The target is a DUF3791 domain-containing protein from the FCB group of bacteria. Its site is a largely helical surface on which acidic side chains lie alongside aromatic and aliphatic ones.

Target sequence: MDKYRIPYLNMIVRKFAERYSLTLQNAFEYLLKFGGMKYLIDFYEIEHTLPIEDTLDELAATCCDAGGSIK

The binder is a nanobody with this starting sequence: QVQLVESGGGLVQVGGSLRLSCVVSGSIFSVSIVGWYRQAPGKRREMVADINSSGIIRYAGSVKGRFTISRDNAKKTSYLQMNNVKPEDTGVYYCRLRSSGRYWGQGTQVTVSS

Here is the predicted structure of the unmutated complex.
């Protein structure tokens, strides 16, 4: 993990929590369980340049495809 | 402007193979995530595969091991190689670019017959 990737991941988890009315811990555990964190890590190079709302939409869709209930 | 044109769809027998192509007009291709999505009748559009500009790939679980996504940046083209196709692979296949916006093609029909 490099010094730019960790702050981005933390910011996205916070924004996801805010959007879906979750605690930070619940948002992190949800994204981890349903493949959202893996997506962010693997696709960081493009995702960190995109509007946050578009990334949150992609995360919700990604997690939903993996069995998550948040849309 | 950016245009995405899918081709290669058609009728394929169960267990057969088919190769889809997506040609993109526009320089934005080289920095975009390229993806293939599909929609079966009565279902929502679902991700099949994505590939970023560095070659990192993800697949839907239902196609992993059977489908292969690739890209040729010089030709601004993405390919989806579909092997060992199943009836549940029937649907309209769409190419997607993800960058500062989302761009969709018009789709190409794939029909898997027994």

Every structure and every effect on binding described here comes from computation, not experiment. Residues are numbered sequentially along each chain, not by an antibody scheme.

At the start, binder I33 in CDR1 lies against target F43 and I46, while binder D50, I56 and R58 in CDR2 also meet F43. Binder R58, R96, R98 and R102 all form salt bridges with target E58, and framework R44 pairs with target D65.

As a result of R98H, predicted affinity decreases sharply. The CDR3 arginine bridges target E47 and E58, rests against L50 and D54, and hydrogen-bonds to the D54 backbone. Histidine, shorter and mostly neutral, probably cannot span these partners, and the design has no reliable binding pose. The starting design stays ahead.

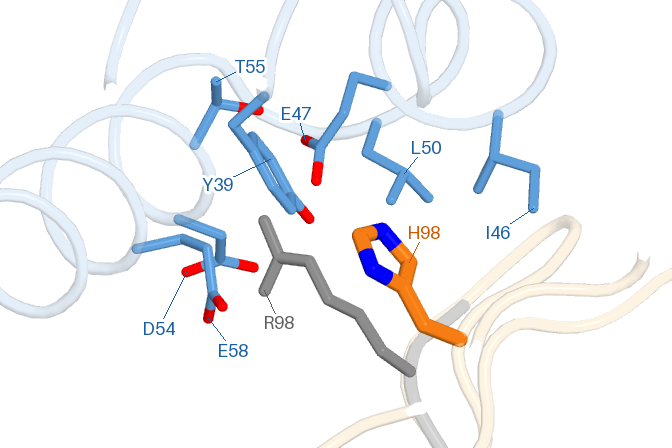
R98H near target E47, L50, D54 and E58, with the old side chain in gray, the new one in orange and target residues in blue. These views use one predicted model apiece and draw its polar contacts as dashes; only those that persist from model to model count as bonds in the text.

For V31P, the predicted effect on binding is strongly favorable. Valine and proline at this CDR1 position both merely graze target I46, so local contacts do not explain the gain. Elsewhere, binder R98 acquires a hydrogen bond to target Y39, and binder R102 leaves target E58 for D54 and D57. Proline restricts the backbone and may hold CDR1 in a shape that seats the other loops better. This becomes the best design so far.

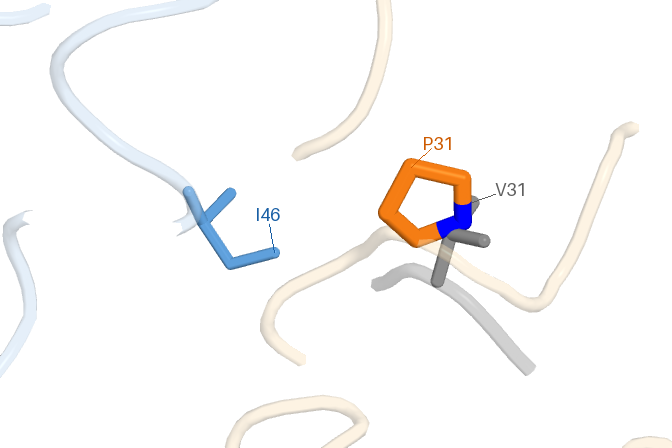
V31P beside target I46.

Introducing I56A+R96Q+S99A+R102K into the binder raises its predicted affinity. In CDR2, A56 keeps target F43 but lets go of D42. In CDR3, Q96 gives up the salt bridge to target E58, A99 remains peripheral, and K102 pairs with target D57 while resting against D54. Binder P31, I33 and R44 gain packing against target I46, L50 and C64, respectively. A closer overall fit may outweigh the lost charge pairs, although this comparison cannot credit any one replacement. All four are carried forward.

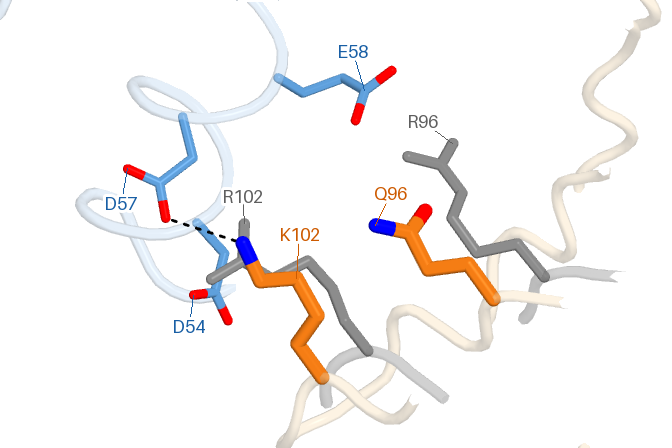
R102K and R96Q with target D54, D57 and E58.

Swapped into the best design so far, G101Y greatly impairs modelled binding. The CDR3 glycine only brushes target D54, and tyrosine finds no lasting partner, while binder S54 loses its packing against target E45 and I46. The loop may need glycine's small size or backbone freedom. G101 stays.

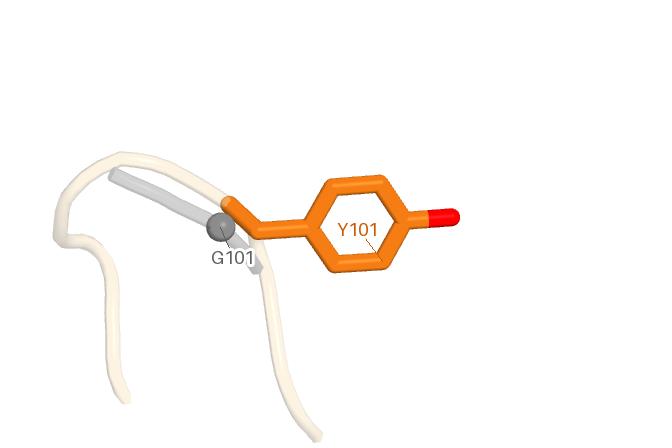
G101Y, with the old binder laid onto the new pose and no target residue near enough to draw.

As a result of S54R, expected affinity falls steeply. The CDR2 serine fits against target E45 and I46, whereas the arginine design finds no dependable pose. A positive charge might seem to suit E45, but there may be too little room for so long a side chain. S54 is kept.

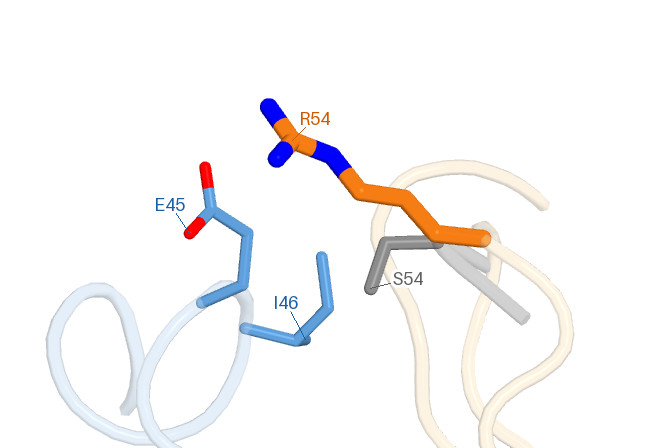
S54R laid onto the earlier design's pose, beside target E45 and I46.

For R58Q, the prediction is essentially no effect on binding. Glutamine at this CDR2 position preserves packing against target Y39 and F43 and the hydrogen bond to T62, but loses the salt bridge to E58. Other contacts shift, notably around target D65. The bridge therefore appears dispensable when packing and hydrogen bonding survive. With no gain, the design retains R58.

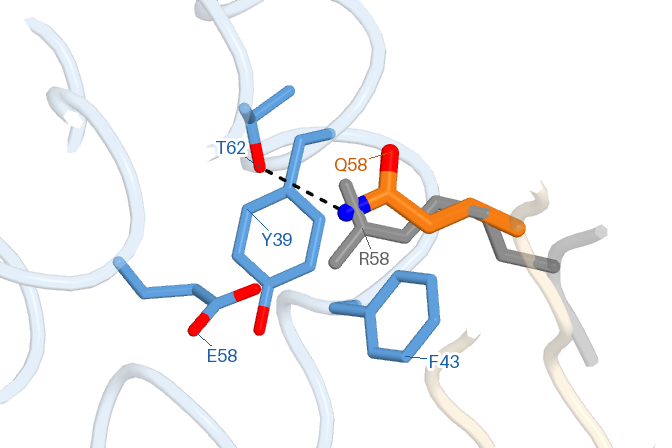
R58Q among target Y39, F43, E58 and T62.

Introducing P31T+S32T+R58H+K102Q greatly lowers computed affinity. The replacements alter two CDR1 residues near target I46, shorten the side chain that reaches target E58 and T62, and remove the charge facing target D57. No reliable pose emerges, and the loss cannot be assigned to one position. None is kept.

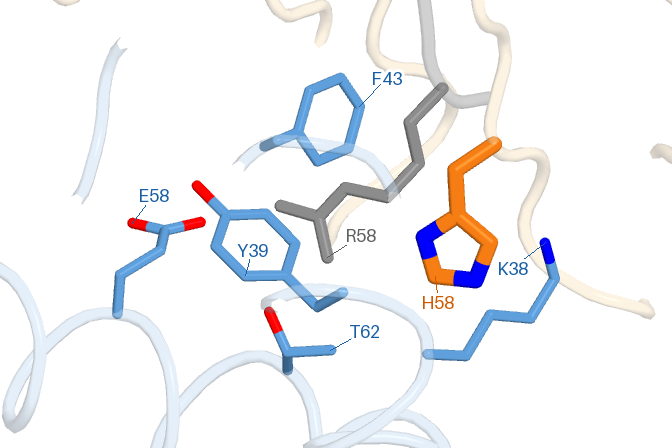
R58H with target Y39, F43, E58 and T62.

Swapped into the best design so far, P31V severely impairs predicted binding. Proline now sits against target I46, and restoring valine leaves the complex without a well-defined arrangement. This agrees with the earlier gain from proline, which is retained.

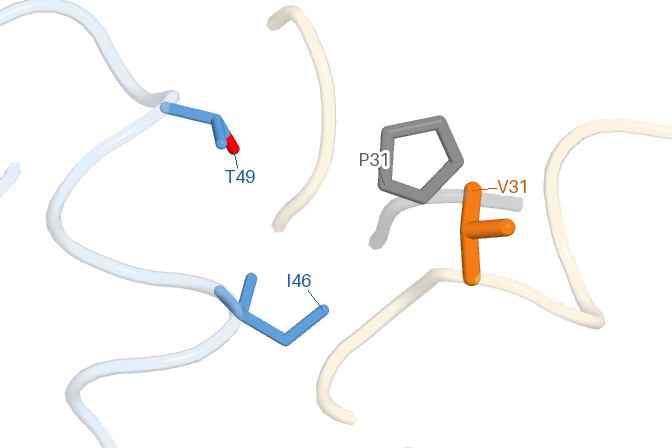
P31V near target I46 and T49.

As a result of R98Y, modelled affinity decreases greatly. Here the arginine hydrogen-bonds to target Y39 and T55, pairs with E47, and lies along L50 and E58. Tyrosine yields no trustworthy pose. Like histidine, it offers a ring where the site seems to need a flexible, positive side chain with several hydrogen-bond donors. R98 stays.

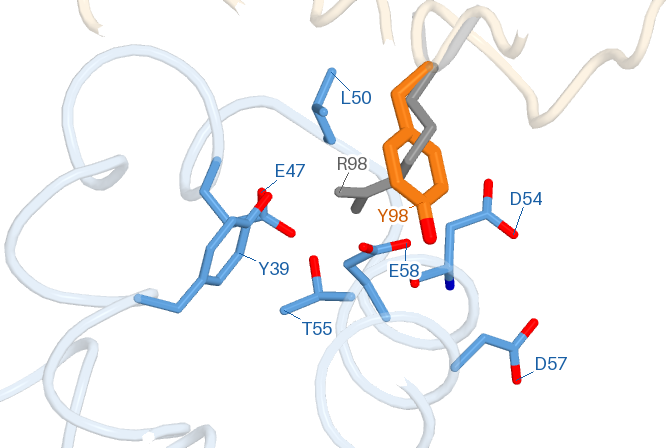
R98Y laid onto the earlier design's pose, among target Y39, E47, L50, T55 and E58.

For G101R, the predicted effect is strongly unfavorable. Glycine lies at the edge of target D54, a possible partner for arginine, yet the new design has no convincing pose. As with tyrosine, bulk or lost backbone freedom may disturb CDR3, and the replacement is dropped.

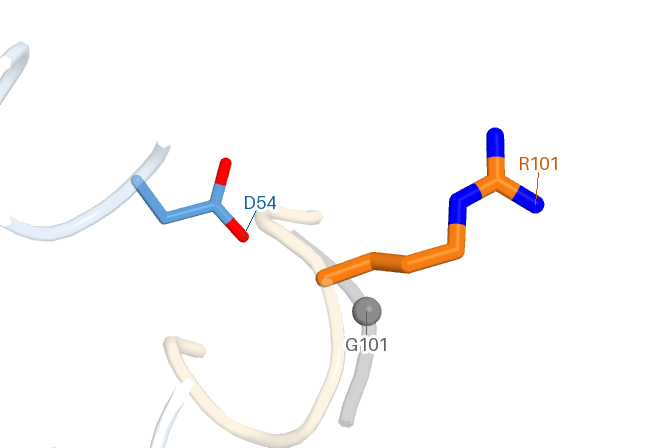
G101R laid onto the earlier design's pose, near target D54.

Introducing S53E lowers expected affinity by a wide margin. This CDR2 serine has only glancing contact with target I46, so lost contacts hardly explain why no clear pose remains. Glutamate adds bulk and a negative charge near an acidic surface, and either could be costly. S53 is kept.

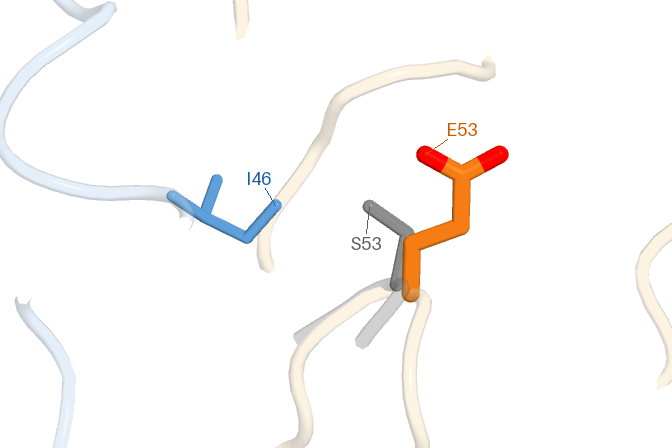
S53E laid onto the earlier design's pose, beside target I46.

Swapped into the best design so far, K102Q greatly weakens computed binding. Lysine rests on target D54 and forms a salt bridge with D57. Neutral glutamine cannot supply that bridge, a likely reason the design has no reliable pose. K102 stays.

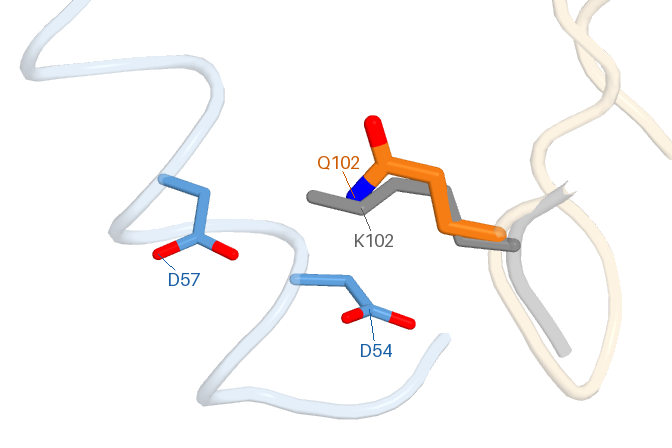
K102Q laid onto the earlier design's pose, with target D54 and D57.

As a result of K102R, predicted affinity drops sharply. The charge is conserved, but arginine pairs with target E47 and E58 instead of D57. Binder I33 and R44 lose their packing against target L50 and C64, and binder M47 loses a backbone hydrogen bond to target D65. A new hydrogen bond from binder N52 to the target D42 backbone apparently does not compensate. Charge alone thus seems insufficient in this background, and lysine is retained.

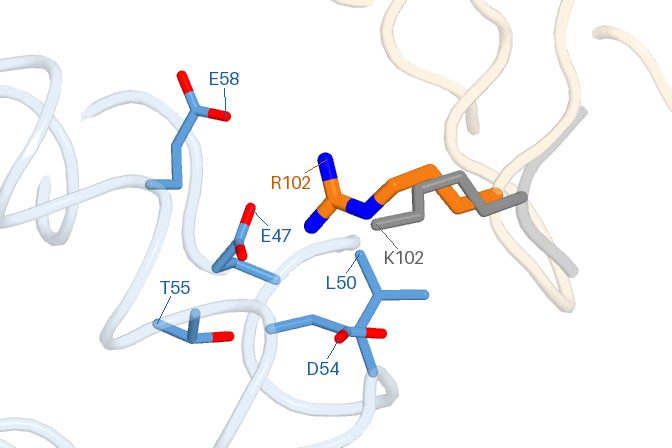
K102R, with the old binder laid onto the new pose, near target E47, D54 and E58.

For S54N+A56S+R58M+G101S, the computed effect is highly unfavorable. Binder N54 trades packing for a hydrogen bond to target E45, and S56 trades target F43 for a hydrogen bond to the D42 backbone. Binder M58 lies against target K38, Y39 and F43 but loses the polar links to E58 and T62, while S101 has no persistent partner. New hydrogen bonds evidently need not improve an interface, though the individual effects cannot be separated. The set is discarded.

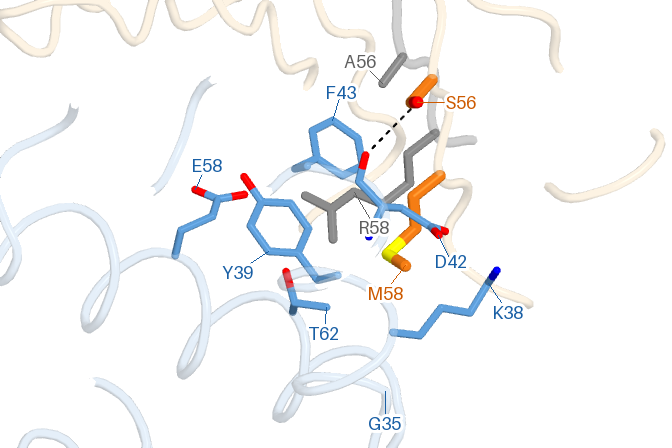
R58M and A56S with target K38, Y39, D42 and F43.

Introducing I33T+I57T+R58L+S100G greatly lowers predicted affinity. Threonine is smaller and more polar than the I33 that covers target F43, I46 and L50, and leucine cannot reproduce the polar contacts of binder R58. Binder I57 and S100 only skim target F43 and P51, respectively. No dependable pose results, and any of the four could contribute. None is carried forward.

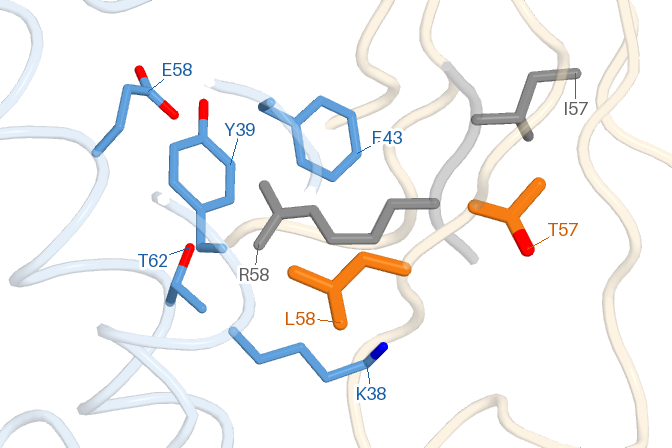
R58L and I57T with target Y39, F43, E58 and T62.

Swapped into the best design so far, P31H+S32R+S54D+K102R severely impairs expected binding. It removes the CDR1 proline, adds bulk near target I46, places an acid beside target E45, and repeats a replacement that is unfavorable alone. With no clear pose, their shares of the loss are unknown, and the set is dropped.

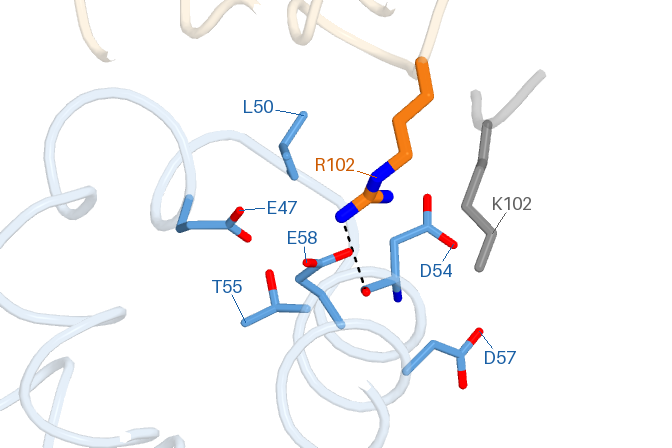
K102R near target E47, D54, D57 and E58.

As a result of N52A, predicted affinity increases. Alanine at this CDR2 position lies against target F43 and I46, just as asparagine does. Binder I33 gains contact with target E47, while binder S54 loses contact with target E45. A methyl group probably suits this hydrophobic patch better than an amide that must shed water to pack there. This becomes the best design so far.

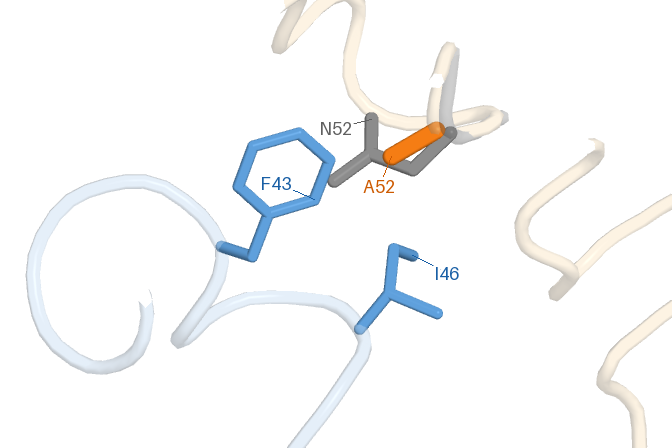
N52A against target F43 and I46.

For S53K, the modelled effect is strongly unfavorable. Serine scarcely reaches target I46, yet lysine leaves no reliable pose. Since glutamate and lysine both fare badly, size or loop geometry is a likelier cause than the sign of the charge. S53 stays.

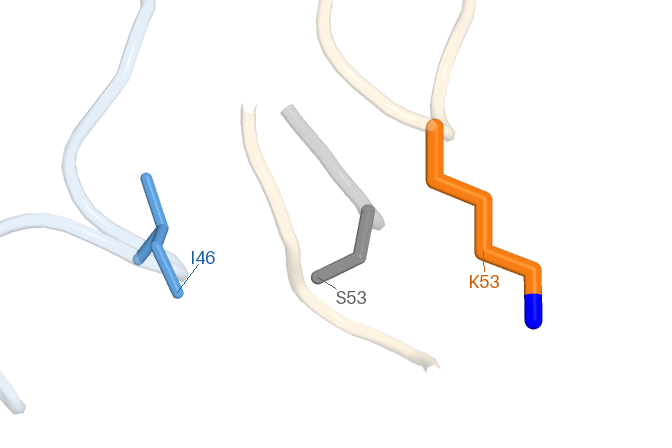
S53K beside target I46.

The best design overall carries V31P+N52A+I56A+R96Q+S99A+R102K. It is predicted to bind far better than the starting nanobody, with a confidently modelled interface.

Its sequence is: QVQLVESGGGLVQVGGSLRLSCVVSGSIFSPSIVGWYRQAPGKRREMVADIASSGAIRYAGSVKGRFTISRDNAKKTSYLQMNNVKPEDTGVYYCQLRASGKYWGQGTQVTVSS

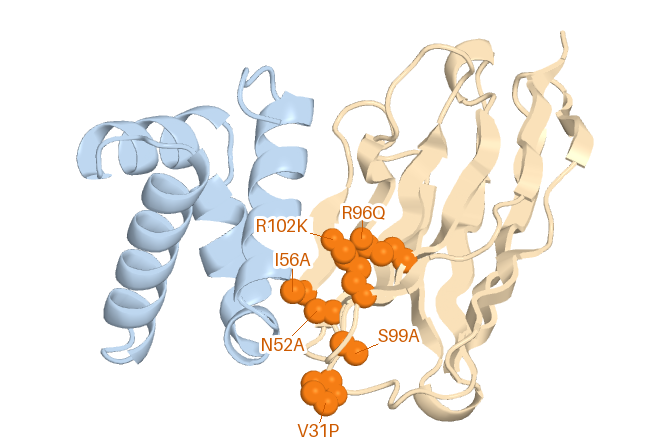
The final complex, with the target in pale blue, the binder in pale orange and side chains that differ from the start as orange spheres.

The predictions favor a binder that covers the target's hydrophobic patch closely and meets its acids with precisely placed positive charges. Binder I33 spans target F43, I46 and L50, supported by proline at 31 and a small nonpolar side chain at 52. Alanine is also accommodated at 56. In CDR3, the preferred residues are arginine at 98, linking target Y39, E47 and T55, and lysine at 102, facing target D57. Position 58 accepts arginine or glutamine, both able to lie against target Y39 and F43 and hydrogen-bond to T62. Framework Y37, R44 and M47 add polar contacts to target E58 and D65, although their importance is untested.

The predictions disfavor rings at binder position 98, a return to valine at 31, and glutamine or even arginine in place of K102. They also argue against large side chains at 53, 54 and 101, where the original serines and glycine fare better even than residues whose charge complements this acidic target.